Substitutions in a minibinder against an invasion associated locus B family protein

The target is an invasion associated locus B family protein.

Target sequence: MIPFPHSSLIAALFAIGMLAAQSAGASSFPGGASSLVETYDDWGVVCQIQNNAPACVIRQVQTNNQTNQVVLTVEIGKAADGKFQGVLLLPLGLALAQGAQLKIDDNSIGAPLAFSTCVPQGCLVPLVLEADTITKLRAGKALNVTVSAANPAKPVTFAVSLKGFSGALNRVAELTKSS

Starting binder: NIMDEIKEVFKKFKKILEKRFAGFEISVKLEKDGDDSIIVVKIKMGKFKFELIFSQDDILNFAKYKGEALDELLQKVVDQIDEDIKKRLKKLKQ

Modelled complex:
């Protein structure tokens, strides 16, 4: 909002001319909205205006049907260097030293990833996703995350559906284009 | 007062949205986010789901317009939403 003098004539000009133009172009989101949530099958697009610019991620949240507790959250957004970055939020009670092994369908994508820290909501695994990994994710059916439970020690695999992943990423690109 | 301005914008915006999107499942609500009033627009048709939030600042910026000028502004806002929805529905049908 441009600061204005206290003149009623200037206020009338802002009410008619400038605000109509600013309302139409203030946000790249539909209708100039400040926030947007959209569903693309198993993925959501979540955006807000932050520091006068669009900030978007794609997100999947899995819950246990029996407890209604969140079991896994994954968020992926664009990094400054043109790569994608993200985070997996996994349940407490895991053997963190062994890390998290990722597979797209049956194919491993690198070495196990380290946990960075745990918060009351779960334990975090940072993701840095190269362009070739994104291409494989767009073509895959599931991102499988294998970790070890701490007690008893046994492998646990979380299947992250990739249905809607490509569409969600495409929408983020549309919403974050320079207007 | 501020709340009267917010309610006026909300009533007009809701009416225009509901008319434009009568073929959809649409919900337009005035809600609280902390101390602020926000307008939450939810639109659904089959697997198409869409939510927009207009902040209290957005609402108050609309409220700087009065009478017919506000009506014209809100029609343009809804036109932009409608254009985006039509484009996205075309992609989903492909």
């Amino acid at each position: 909002m441009i600061p204005f003098p206290h003149s009623s004539l200037i206020a009338a000009l802002f009410a008619i001319g400038m605000l109509a133009a600013q309302s139409a172009g203030a946000s790249s989101f539909p209708g100039g909205a400040s926030s947007l949530v959209e569903t693309y099958d198993d993925w959501g697009v979540v955006c807000q205006i932050q520091n006068n610019a669009p900030a978007c991620v794609i997100r999947q949240v899995q819950t246990n049907n029996q407890t209604n507790q969140v079991v896994l959250t994954v968020e992926i957004g664009k990094a400054a260097d043109g790569k994608f970055q993200g985070v997996l939020l996994l349940p407490l009670g895991l053997a963190l030293a062994q890390g998290a092994q990722l597979k797209i369908d049956d194919n491993s994508i690198g070495a196990p990833l380290a946990f960075s820290t745990c918060v009351p909501q779960g334990c975090l695994v940072p993701l840095v996703l190269e362009a070739d990994t994104i291409t494989k994710l767009r073509a895959g059916k599931a991102l499988n995350v294998t970790v070890s439970a701490a007690n008893p020690a046994k492998p646990v695999t979380f299947a992250v559906s990739l249905k809607g992943f490509s569409g969600a990423l495409n929408r983020v690109a549309e919403l974050t284009k320079s207007s | 007062n501020i709340m009267d301005e917010i309610k006026e914008v909300f009533k007009k915006f809701k009416k225009i949205l509901e008319k434009r999107f009568a073929g959809f499942e649409i919900s337009v609500k005035l809600e609280k986010d902390g101390d602020d009033s926000i307008i939450v627009v939810k639109i659904k048709m089959g697997k198409f789901k869409f939510e927009l939030i207009f902040s209290q600042d957005d609402i108050l910026n609309f409220a700087k317009y009065k009478g017919e000028a506000l009506d014209e502004l809100l029609q343009k806002v809804v036109d932009q939403i409608d254009e985006d929805i039509k484009k996205r529905l075309k992609k989903l049908k492909q």

All structures and effects on binding described here come from computation, not from experiment.

Variant 1. After K49→H + E51→G, the binder is predicted to hold the target more loosely than the starting design does. Both positions lie in the binder's third strand. H49 trades lysine's packing against target T39 for backbone hydrogen bonding, G51 keeps the backbone bond to target V37, and the binder repositions. Glycine's flexibility may weaken the strand. The start remains the working design.

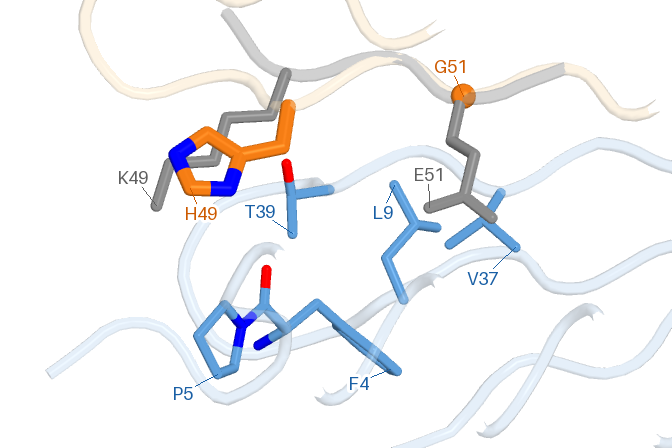
K49→H + E51→G near target V37 and T39, with the old binder overlaid on the new pose, old side chains gray, new ones orange and target residues blue. Throughout, dashed lines are the polar contacts of just the one model drawn; the text goes by what most predictions agree on, which may be fewer bonds.

Variant 2. Under V77→L + Q80→L + R88→A, all in the third helix, predicted affinity falls sharply. Binder R88 lies against target E38 and R171, forms a salt bridge with E38 and hydrogen-bonds to target Y40. Alanine does none of this, a plausible source of the loss. L77 still meets target G31, L80 only grazes the target, and the binder shifts.

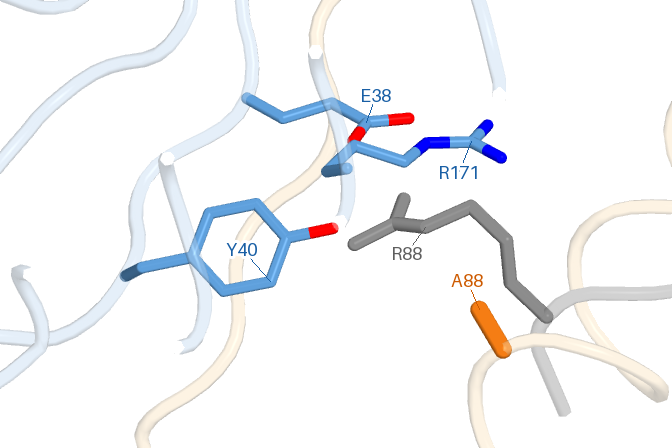
R88→A with target E38, Y40 and R171.

Variant 3. Were the binder to take on F62→Q + Y65→L + R88→E, the expected result would be a loss of binding. Positions 62 and 65 make no lasting contact with the target. E88 keeps the bond to target Y40 and forms a salt bridge with target R171, but gives up target E38 and sits near the negative target E174. Reversing the charge seems to exchange one repulsion for another.

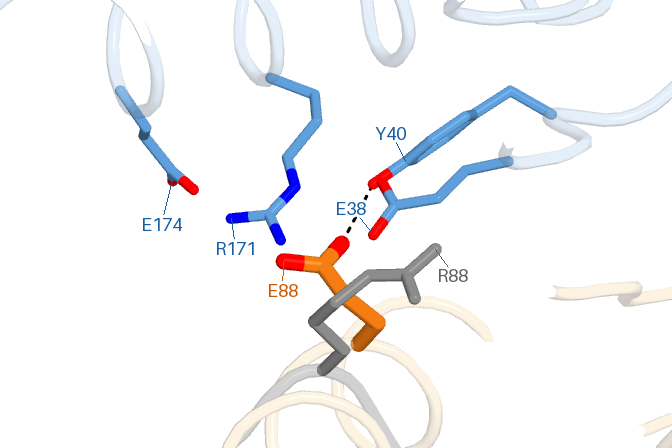
R88→E with target E38, Y40, R171 and E174.

Variant 4. After Y65→M + L73→T + Q80→Y, the modelled grip is much looser than the working design's. Binder loop position 65 and helix position 73 stay off the interface, and Y80, like the glutamine, only brushes target G31. The binder moves, but the contacts do not explain the loss. Threonine, a poor helix former, may unsettle the third helix.

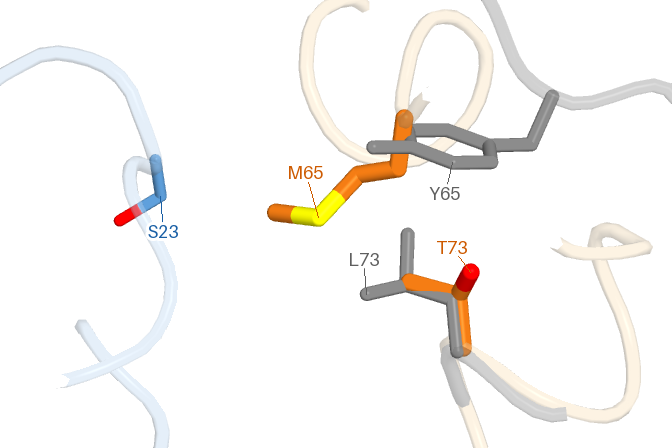
Y65→M + L73→T, with target S23 drawn and the old binder overlaid on the new pose.

Variant 5. Under L52→F + I53→S, computed affinity goes down. In the binder's third strand, F52 covers the same target residues as leucine: P30, A33 and L36. S53 keeps its backbone bonds to target S34 and S35, and replaces packing against S35 with a hydrogen bond. Binder F54 and I81 both lose target G31, so the larger ring may crowd its neighbors.

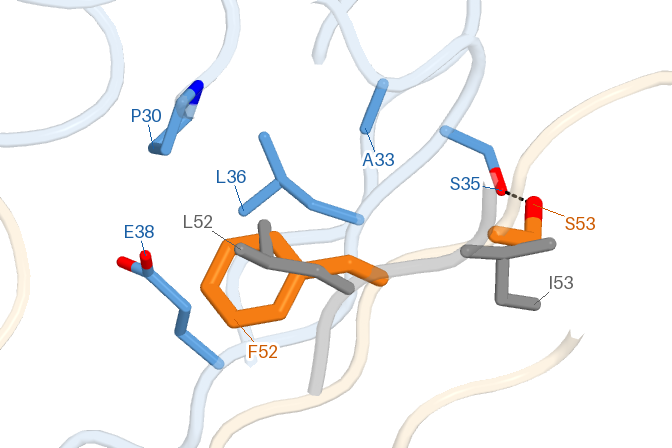
L52→F + I53→S with target P30, A33, S35, L36 and E38.

Variant 6. Taking on Y65→F + L73→T + D84→I is predicted to bring a large loss of binding. In the third helix, I84 still rests against target P30 but cannot form aspartate's salt bridge with target R171. Binder F54 also loses target G31. The missing charge may matter, although the other two substitutions, both off the interface, could contribute.

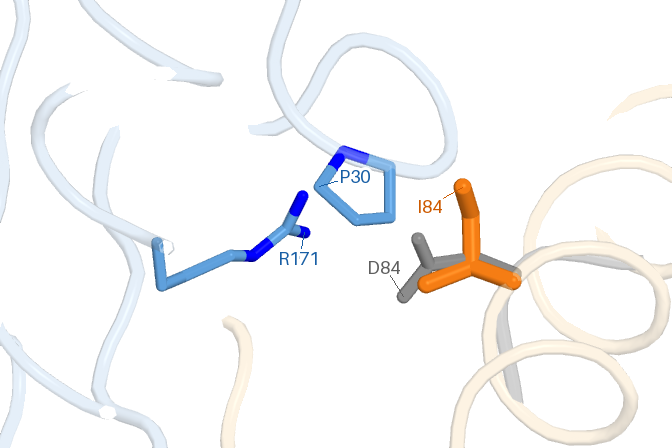
D84→I with target P30 and R171, the old binder overlaid on the new pose.

Variant 7. After A22→D + D84→E + R88→N, the binder is expected to hold on more loosely than the working design. Loop position 22 lies away from the target, and E84 reproduces aspartate's contacts. N88 only skims target E38, Y40 and R171, which suggests that asparagine is too short to engage this patch well.

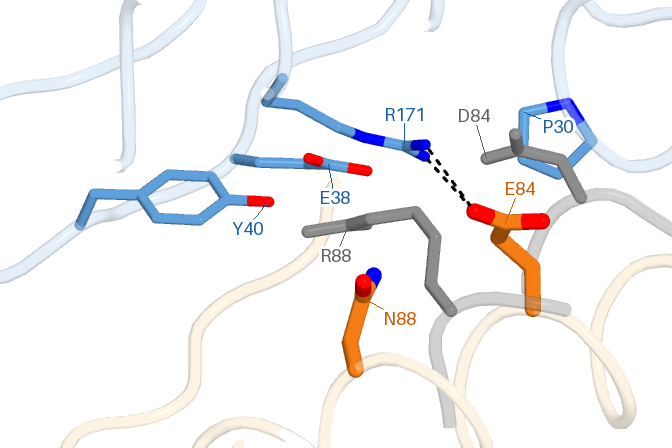
R88→N + D84→E with target P30, E38, Y40 and R171.

Variant 8. Under E51→D + Y65→E + I81→L, predicted affinity drops steeply. D51 retains the backbone bond to target V37, L81 in the third helix still covers target P30 and G31, and position 65 remains out of contact. Binder I53 loses its packing against target S35, but the contacts give little reason for so large a drop.

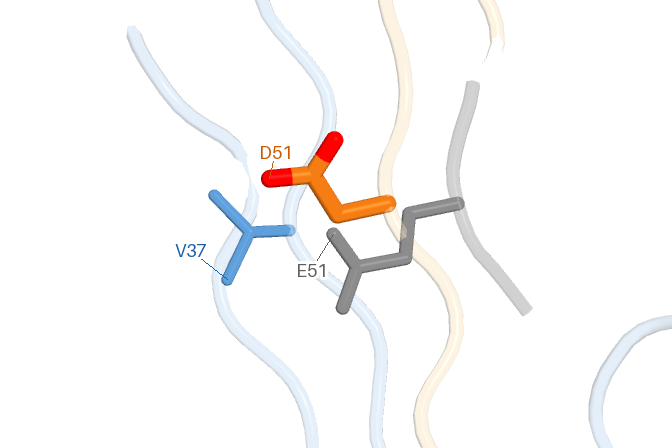
E51→D with target V37.

Variant 9. With E51→D + I53→M, the prediction is essentially no change in binding. Both strand positions keep their backbone bonds, which need no particular side chain. M53 lies against target S34 as well as S35, while the binder shifts and its L52 loses target P30. Gain and loss may cancel, and the working design is unchanged.

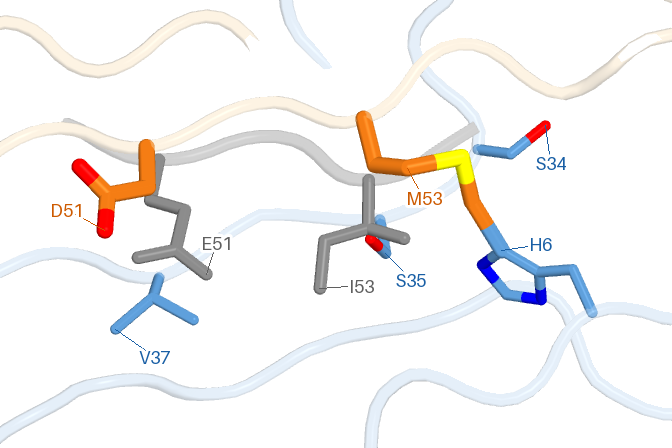
I53→M + E51→D with target S34, S35 and V37.

Variant 10. After L73→K + I81→T, the modelled hold is far weaker than the working design's. The smaller, polar T81 scarcely reaches target P30 and G31, the binder repositions, and its D84 loses the salt bridge with target R171. Poorer hydrophobic cover of the target loop is a likely cause. However, all three variants replacing binder L73 fare very poorly, so that leucine may support the fold.

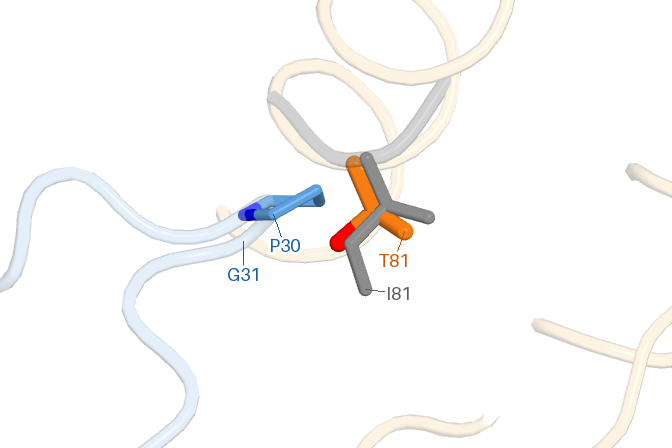
I81→T with target P30 and G31, the old binder overlaid on the new pose.

Variant 11. Under F50→Q + V77→K, predicted affinity goes up. In the third strand, Q50 gives up phenylalanine's contacts with target P30 and L36 but hydrogen-bonds to target E38, whose carboxylate probably suits an amide better than a ring. K77 still meets target G31. Binder F54 adds contact with target G32, and binder D58 bonds to the backbone of target S34. Both substitutions enter the working design, with the credit shared.

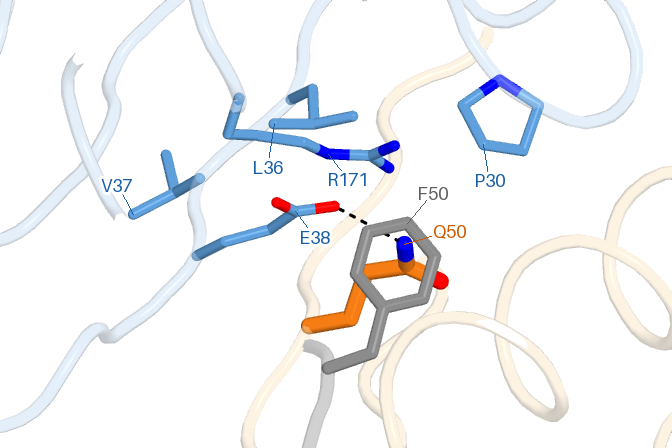
F50→Q with target P30, L36, E38 and R171.

Variant 12. Were the binder to take on I43→L + I53→T + R88→Q, the expected result would be an improvement in binding. Q88 loses the salt bridge with target E38 but keeps the bond to target Y40 and still lies against target R171, now without repulsion. A long, neutral amide may suit this patch of mixed charges. T53 gives up packing against target S35 and adds a hydrogen bond with target S34, while L43, in the second strand, is off the interface. All three join the working design.

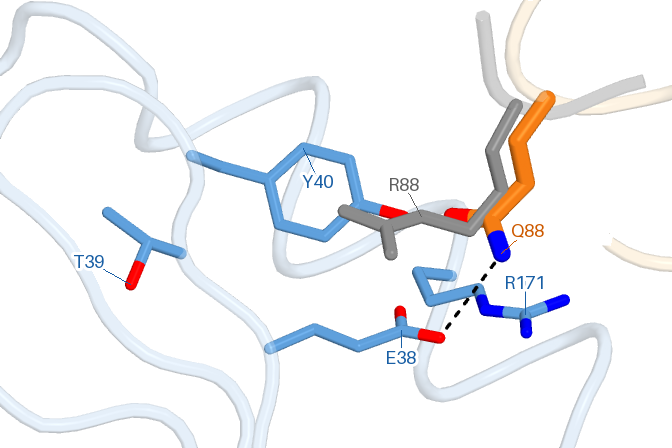
R88→Q with target E38, Y40 and R171.

Variant 13. After Q50→I + Q88→N, the binder is predicted to grip more loosely than the updated working design. I50 touches target E38 but cannot hydrogen-bond to it. N88 bonds to E38 instead, abandoning target Y40 and R171, and binder K49 loses its packing against target T39. This fits a preference for glutamine at both positions, though neither is tested alone.

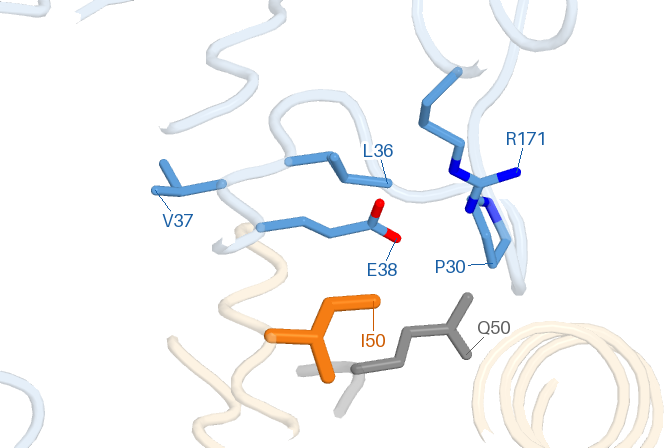
Q50→I with target P30, L36 and E38.

Variant 14. Under T53→V + F54→I + I81→T, computed affinity falls a long way. V53 preserves the strand pairing, but I54 only grazes target G31, G32 and A33, which phenylalanine covers. T81 trades its packing for a bond to the backbone of target G31, and binder S55 and D58 lose hydrogen bonds to target S34. The glycine-rich target loop seems to need broad nonpolar cover.

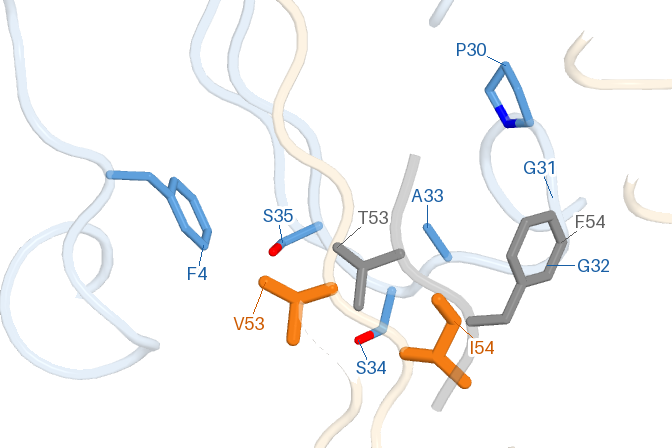
T53→V + F54→I with target G31, G32, A33, S34 and S35.

Variant 15. Adopting K47→A + I81→L is expected to leave binding about the same. Binder loop position 47 is marginal to the interface with either residue. L81 keeps target P30 while losing G31. Leucine appears tolerable here, which suggests that it does not by itself explain variant 8. Neither substitution is kept.

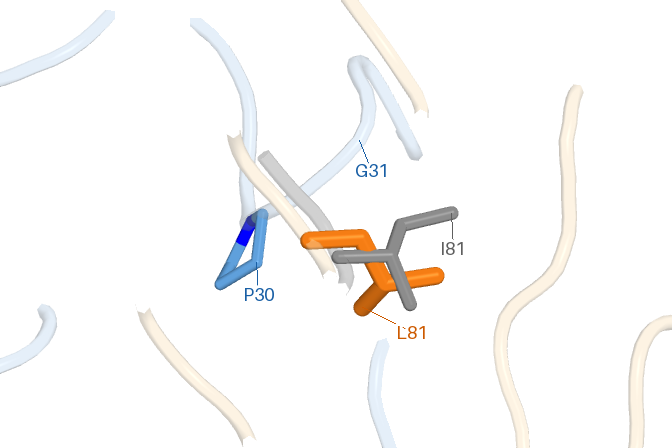
I81→L with target P30 and G31.

Variant 16. After K49→N + F54→W, the binder is predicted to hold on about as tightly as the working design. N49 maintains both the backbone bond and the packing with target T39. W54 covers target G31, G32 and A33 and adds a hydrogen bond to the G31 backbone. Either aromatic ring seems adequate, and the working design stays as it is.

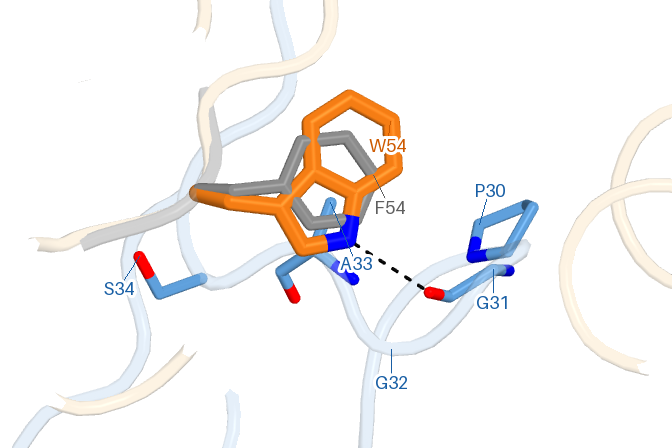
F54→W with target G31, G32 and A33.

The best design overall is variant 12, which carries I43→L + F50→Q + I53→T + V77→K + R88→Q. Its modelled interface is confident, and it is predicted to bind far better than the start.

Final binder: NIMDEIKEVFKKFKKILEKRFAGFEISVKLEKDGDDSIIVVKLKMGKFKQELTFSQDDILNFAKYKGEALDELLQKKVDQIDEDIKKQLKKLKQ

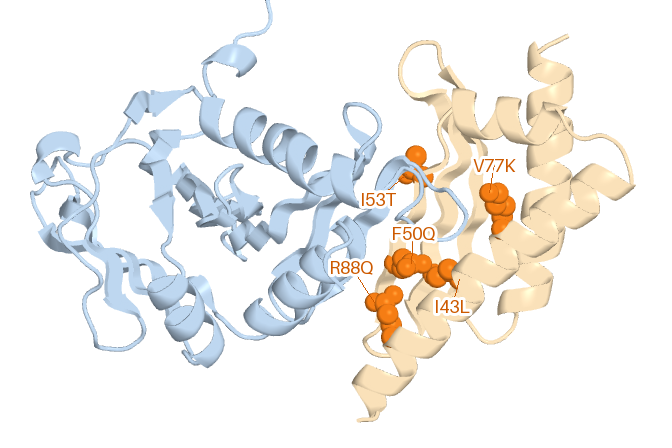
The final complex, with the target pale blue, the binder pale orange and the side chains that differ from the start as orange spheres.

The predictions favor a binder strand that pairs with target S34 to T39 through the backbones of positions 49, 51 and 53, with binder S55 and D58 adding hydrogen bonds to S34. Over target P30 to A33, they favor nonpolar cover: leucine at 52, an aromatic ring at 54, and isoleucine or perhaps leucine at 81. Toward the target's polar patch, they favor glutamine at 50 for E38, glutamine at 88 for Y40 and R171, and an acid at 84 for R171, while binder K91 pairs with target E174.

Changes to avoid include shortening position 88, removing the ring at 54, placing threonine at 81 and losing the charge at 84. Replacing binder Y65 or L73 also accompanies predicted losses, although neither has lasting contact with the target. Because every variant combines substitutions, each of these preferences remains an inference.